Side-chain choices in a minibinder against a Lactococcus DUF2508 domain-containing protein

Target sequence: MSRQEENQKRREYSDRLRQHIASRLNLPECQELRLKIDCLCSRHYAPDSEEARQYIEKAKNYNVKRRLHFIRLYQKRYDELLYKGWEG

Starting binder, 68 residues: SNYSSELFEILIDALEDFIDDIENGKISKKEGIKAAKKMIKKVAKEGRGVDAKLYLSLLEDLLEELED

The site is largely helical. In the starting model, the binder's first helix lays Ile12 and Leu15 against target Leu68, while its acidic side chains pair with target Lys65 and Arg72. The binder's third helix covers target Cys41 and reaches Asn63 and Val64. All structures here are predicted, and every binding outcome is inferred from them rather than measured. Each design is made from the best one so far, called the reference, and its mutations are carried forward only if it improves on that reference.

The first design changes binder leucine 62 to glutamate. Against the reference, this variant loses heavily on predicted affinity. Leu62, in the third helix, only grazes target Val64, yet with glutamate the binder cannot be placed reliably. So light a contact does not explain the loss, though the leucine may support the binder's own fold.

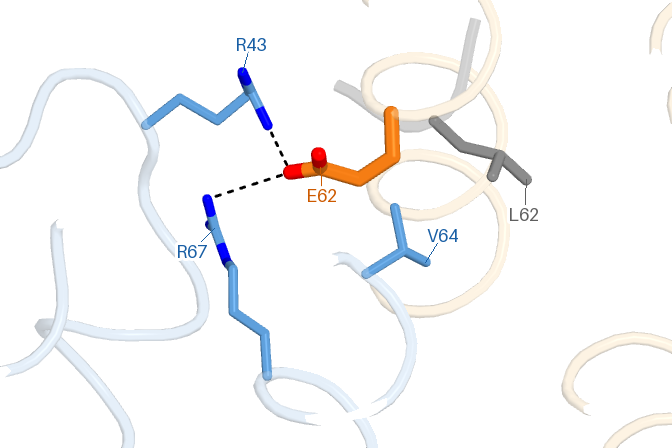
Leucine 62 to glutamate, with the old side chain in gray, the new one in orange, and target Arg43, Val64 and Arg67 in blue. Dashes in these pictures mark polar contacts in a single prediction; some don't hold up in repeat predictions, and the text doesn't count them.

Applied to the reference, leucine 58 to arginine is predicted to disfavor binding strongly. Leu58 rests against target Cys41 from the third helix, and the arginine variant has no dependable binding arrangement. A long, charged side chain probably fits poorly where a compact nonpolar one sat.

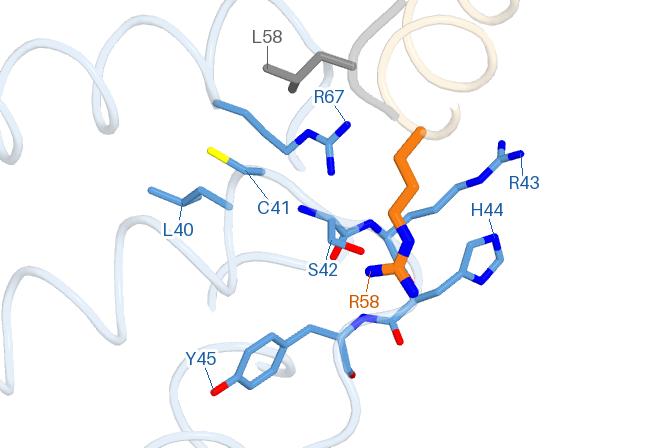
Leucine 58 to arginine, overlaid on the earlier pose, with target Leu40 through Tyr45 and Arg67.

If you mutate serine 4 to alanine and isoleucine 19 to valine, predicted binding stays about level. Binder position 4 lies in a loop and makes no lasting target contact with either side chain. In the first helix, Val19 leans on target Lys65 as isoleucine does, so the extra carbon appears dispensable. Neither mutation is kept.

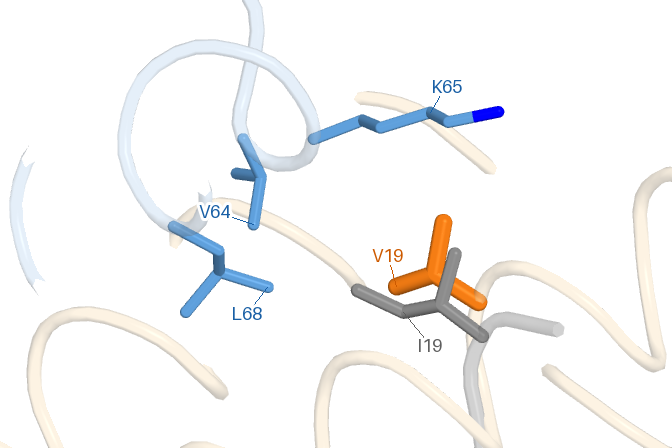
Isoleucine 19 to valine, beside target Val64, Lys65 and Leu68.

Modeling suggests that, on changing glutamate 65 to alanine, the binder loses much of its affinity. Glu65, late in the third helix, lies against target Asn63 and Val64 and hydrogen bonds to the Val64 backbone. An alanine side chain cannot make that bond, and no convincing complex emerges. The starting interface may rely on these contacts to stay in place.

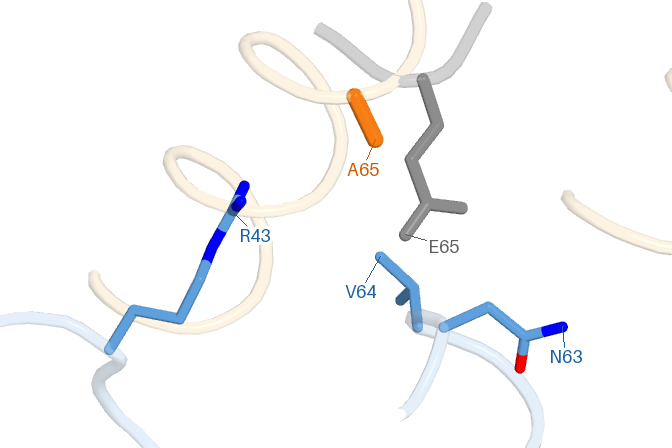
Glutamate 65 to alanine, near target Arg43, Asn63 and Val64.

The computed effect of glutamate 65 to tyrosine on binding is a large reduction. Again the binder's placement becomes uncertain. Tyrosine offers bulk and a hydroxyl group, but in this reference its rigid ring apparently cannot stand in for glutamate at target Asn63 and Val64.

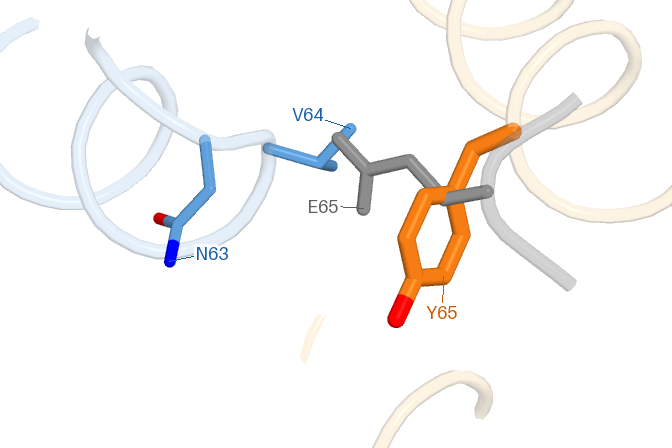
Glutamate 65 to tyrosine, with target Asn63 and Val64.

Against the reference, the glutamate 16 to isoleucine variant wins on predicted affinity by a wide margin. Glu16, in the first helix, forms a salt bridge with target Arg72. Ile16 instead nestles against target Leu68, His69 and Arg72. Elsewhere, binder Leu58 gains contact with target Leu68, and binder Glu23 loses its packing against target Lys65. Covering the nonpolar surface around Leu68 is probably worth more than a salt bridge that must compete with water. This design becomes the reference.

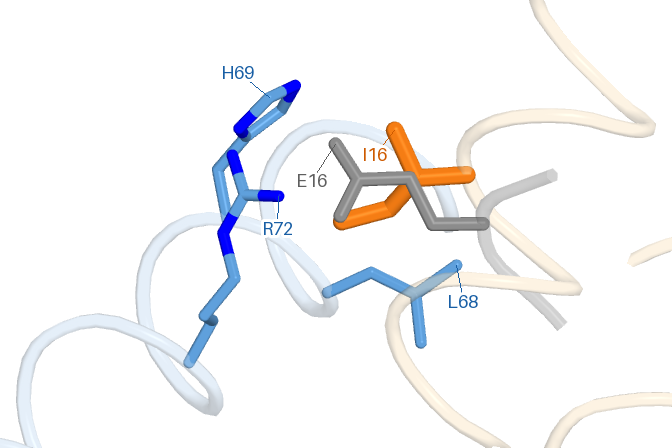
Glutamate 16 to isoleucine, with target Leu68, His69 and Arg72.

Applied to this new reference, leucine 54 to lysine favors binding in the model. Leu54, in the third helix, contacts target Cys41. Lysine preserves that contact and adds a salt bridge to target Asp38, although it also approaches the like charge of target Arg34. Binder Ile12 gains contact with target Arg72 as well. Lysine's hydrocarbon stem and charged tip seem to suit this mixed surface, and Lys54 joins Ile16 in the reference.

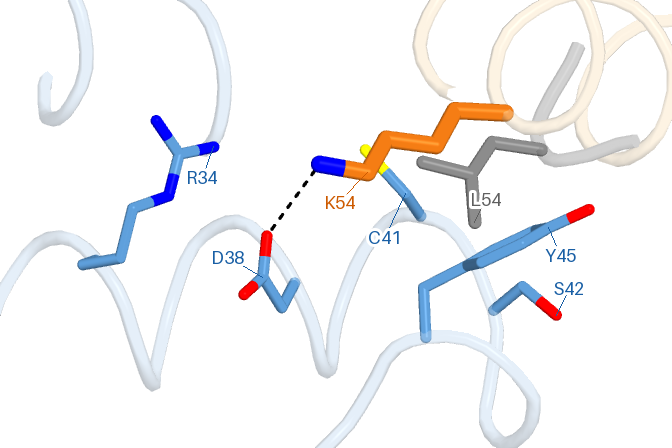
Leucine 54 to lysine, among target Arg34, Asp38, Cys41, Ser42 and Tyr45.

If you change leucine 62 to methionine, predicted binding goes down sharply. Leu62 now sits against target Val64, whereas the methionine variant yields no trustworthy placement. Since both glutamate and nonpolar methionine fare badly here, the position may need leucine's branched shape as well as its hydrophobicity.

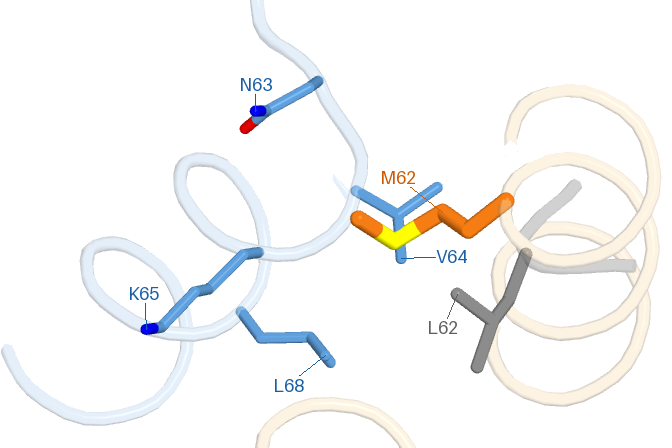
Leucine 62 to methionine, overlaid on the earlier pose, with target Asn63, Val64, Lys65 and Leu68.

The next design combines glutamate 9 to arginine with leucine 58 to glutamate, and modeling suggests that the binder loses affinity. In the first helix, Arg9 keeps contact with target Gln75 and replaces a repulsion from target Asp79 with a salt bridge. Glu58 touches target Cys41 and Ser42, but gives up leucine's contacts with Leu68 and Ile71 and brings negative charge near Asp38. The binder shifts, pairing its Glu65 with target Arg67 while its Lys53 leaves target Tyr45 and its Lys54 and Ser57 lose contacts with Cys41. Removing Leu58 is a plausible cause, but the two mutations are not tested apart.

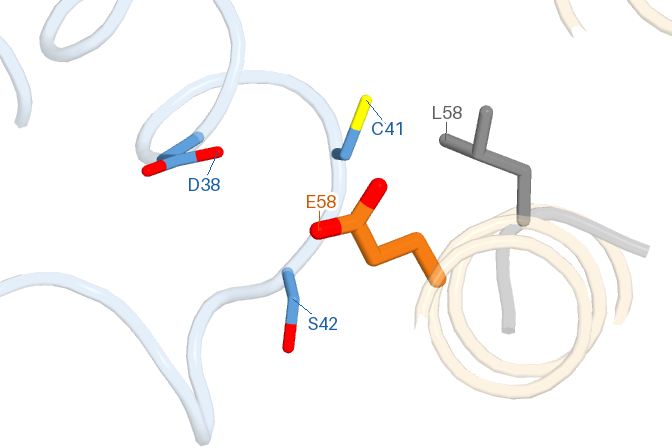
Leucine 58 to glutamate, with the old binder overlaid on the new pose, near target Asp38, Cys41 and Ser42.

The joint effect of glutamate 9 to leucine and glutamate 65 to serine is a predicted improvement in binding. Leu9 removes the like charge near target Asp79 and extends the contact at Gln75 to Arg72 and Lys76, whose long stems offer nonpolar surface. Binder Ile16 meanwhile loses touch with Arg72. Ser65 gives up glutamate's hold on target Asn63 and Val64 and makes no stable contact. Given the earlier results at position 65, the interface may by now have enough support elsewhere to spare that hold. Neither mutation can be credited alone, and both pass into the reference.

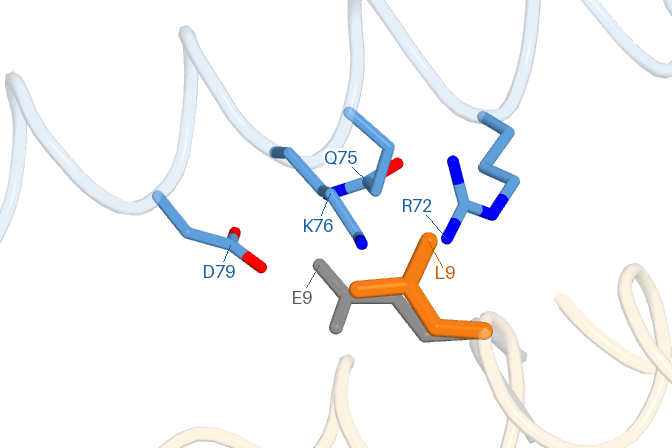
Glutamate 9 to leucine, with target Arg72, Gln75, Lys76 and Asp79.

Against that reference, the leucine 9 to lysine variant loses on predicted affinity. Lys9 stays on target Gln75 and forms a salt bridge with Asp79, but lacks leucine's contacts with Arg72 and Lys76. The binder shifts so that its Tyr55 meets target Arg34 and its Leu62 meets Val64, while its Lys54 and Ser57 lose contacts with target Cys41 and its Leu58 leaves Leu68. Nonpolar coverage appears to serve position 9 better than a charge pair.

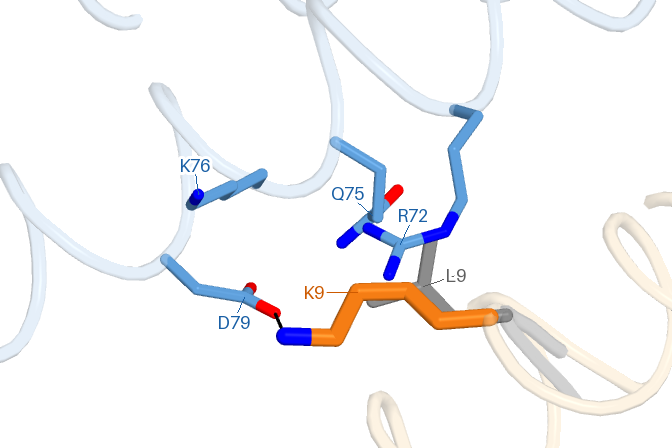
Leucine 9 to lysine, with target Arg72, Gln75, Lys76 and Asp79.

Applied to the reference, glutamate 23 to phenylalanine is expected to disfavor binding. Glu23, late in the first helix, forms a salt bridge with target Lys65, while Phe23 finds no consistent partner. The mutation seems to surrender a useful charge pair and bury nothing in return.

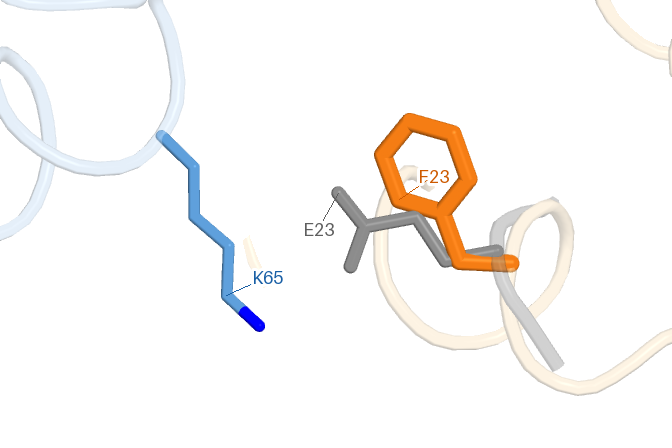
Glutamate 23 to phenylalanine, with target Lys65.

If you mutate aspartate 61 to proline and glutamate 64 to aspartate, modeled binding goes down. Asp61 pairs with target Arg67, whereas Pro61 merely brushes Cys41. Binder position 64 has no persistent contact in either form. Binder Ser65 and Leu66 gain contacts with target Arg43 and Val64, respectively, but the links from binder Lys54 and Ser57 to the target's Asp38 and Cys41 patch disappear. Proline lacks a backbone amide hydrogen and may distort the third helix, although its effect is not isolated here.

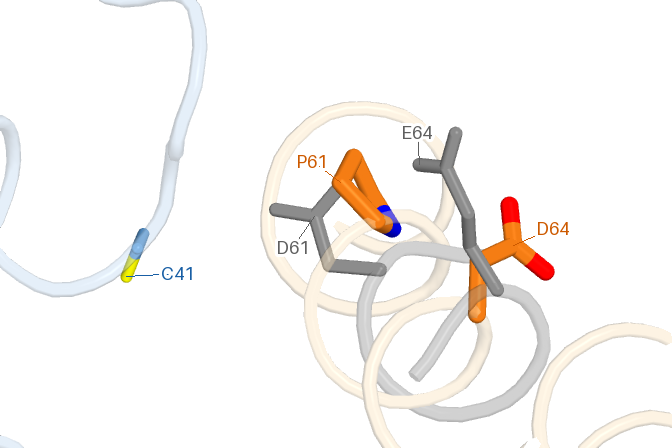
Aspartate 61 to proline and glutamate 64 to aspartate, with target Cys41 and the old binder overlaid on the new pose.

Modeling suggests that, on changing serine 5 to alanine, the binder loses a great deal of affinity. Ser5, early in the first helix, touches target Gln75 and hydrogen bonds to Asp79. Alanine only skims both, and binder Leu58 also loses target Leu68 and Ile71. The two side chains differ by just a hydroxyl group, so that hydrogen bond probably helps seat the whole binder.

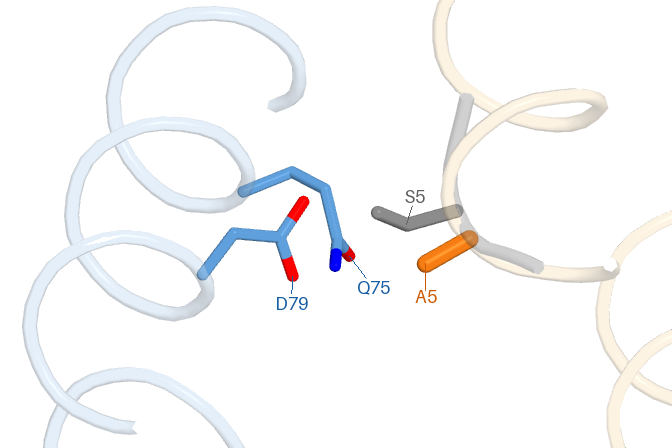
Serine 5 to alanine, beside target Gln75 and Asp79.

The predicted effect of aspartate 61 to tryptophan, judged against the reference, is about neutral. The salt bridge to target Arg67 gives way to packing across Ser42, Arg43, Val64 and Arg67, and binder Tyr3 gains contact with target Ile21. Broader coverage may roughly repay the lost charge pair. The reference keeps Asp61.

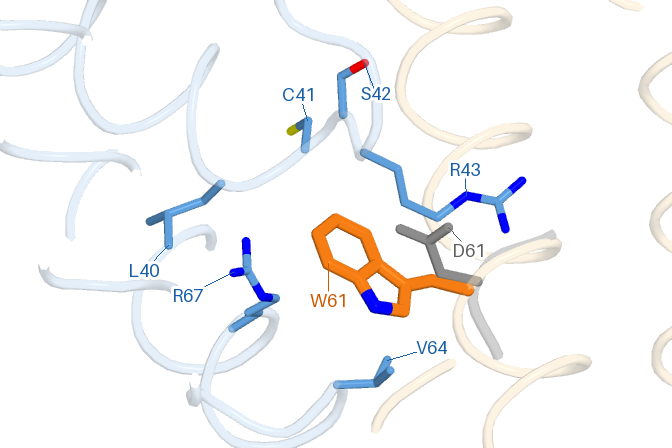
Aspartate 61 to tryptophan, with target Leu40 through Arg43, Val64 and Arg67.

Against the reference, the phenylalanine 8 to tyrosine variant loses on computed affinity. Phe8, in the first helix, presses against target Ile71 and Gln75. Tyr8 makes only glancing contact with these and Cys41, although binder Tyr3 again reaches target Ile21. The added hydroxyl may be too bulky or too polar for the ring to settle as before.

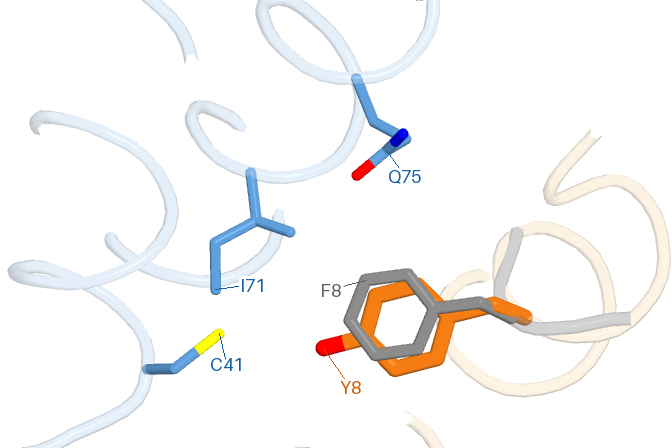
Phenylalanine 8 to tyrosine, with target Cys41, Ile71 and Gln75.

The best design overall carries glutamate 9 to leucine, glutamate 16 to isoleucine, leucine 54 to lysine and glutamate 65 to serine. It is predicted to bind far better than the start.

Final sequence: SNYSSELFLILIDALIDFIDDIENGKISKKEGIKAAKKMIKKVAKEGRGVDAKKYLSLLEDLLESLED

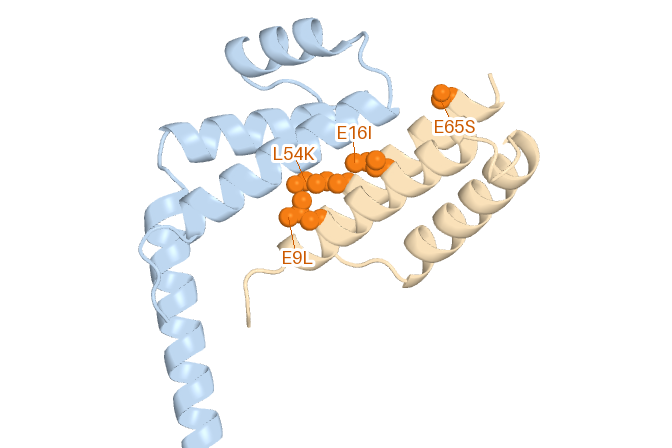
The final complex, with the target in pale blue, the binder in pale orange, and side chains that differ from the start as orange spheres.

For this target, the predictions favor a nonpolar center with well-matched polar edges. Binder Phe8, Ile12, Leu15, Ile16 and Leu58 cover the surface around target Leu68 and Ile71, and binder Leu9 extends that cover toward target Lys76. Around them, the models favor a small hydrogen-bonding side chain at position 5 for target Asp79, an acid at 23 for target Lys65, and lysine at 54 for target Asp38. Binder Tyr3, Asp13, Asp20 and Ser57 add polar contacts whose worth is untested.

Position 19 accepts valine and position 61 accepts tryptophan, while replacing Glu65 is tolerated only in a later design, as serine alongside Leu9. The predictions argue against charge at 9 or 58, glutamate at 16, tyrosine at 8, replacement of Leu62 and, less certainly, proline in the third helix. They favor a new salt bridge where it preserves the existing packing, as at position 54, and favor nonpolar packing over a salt bridge at positions 9 and 16.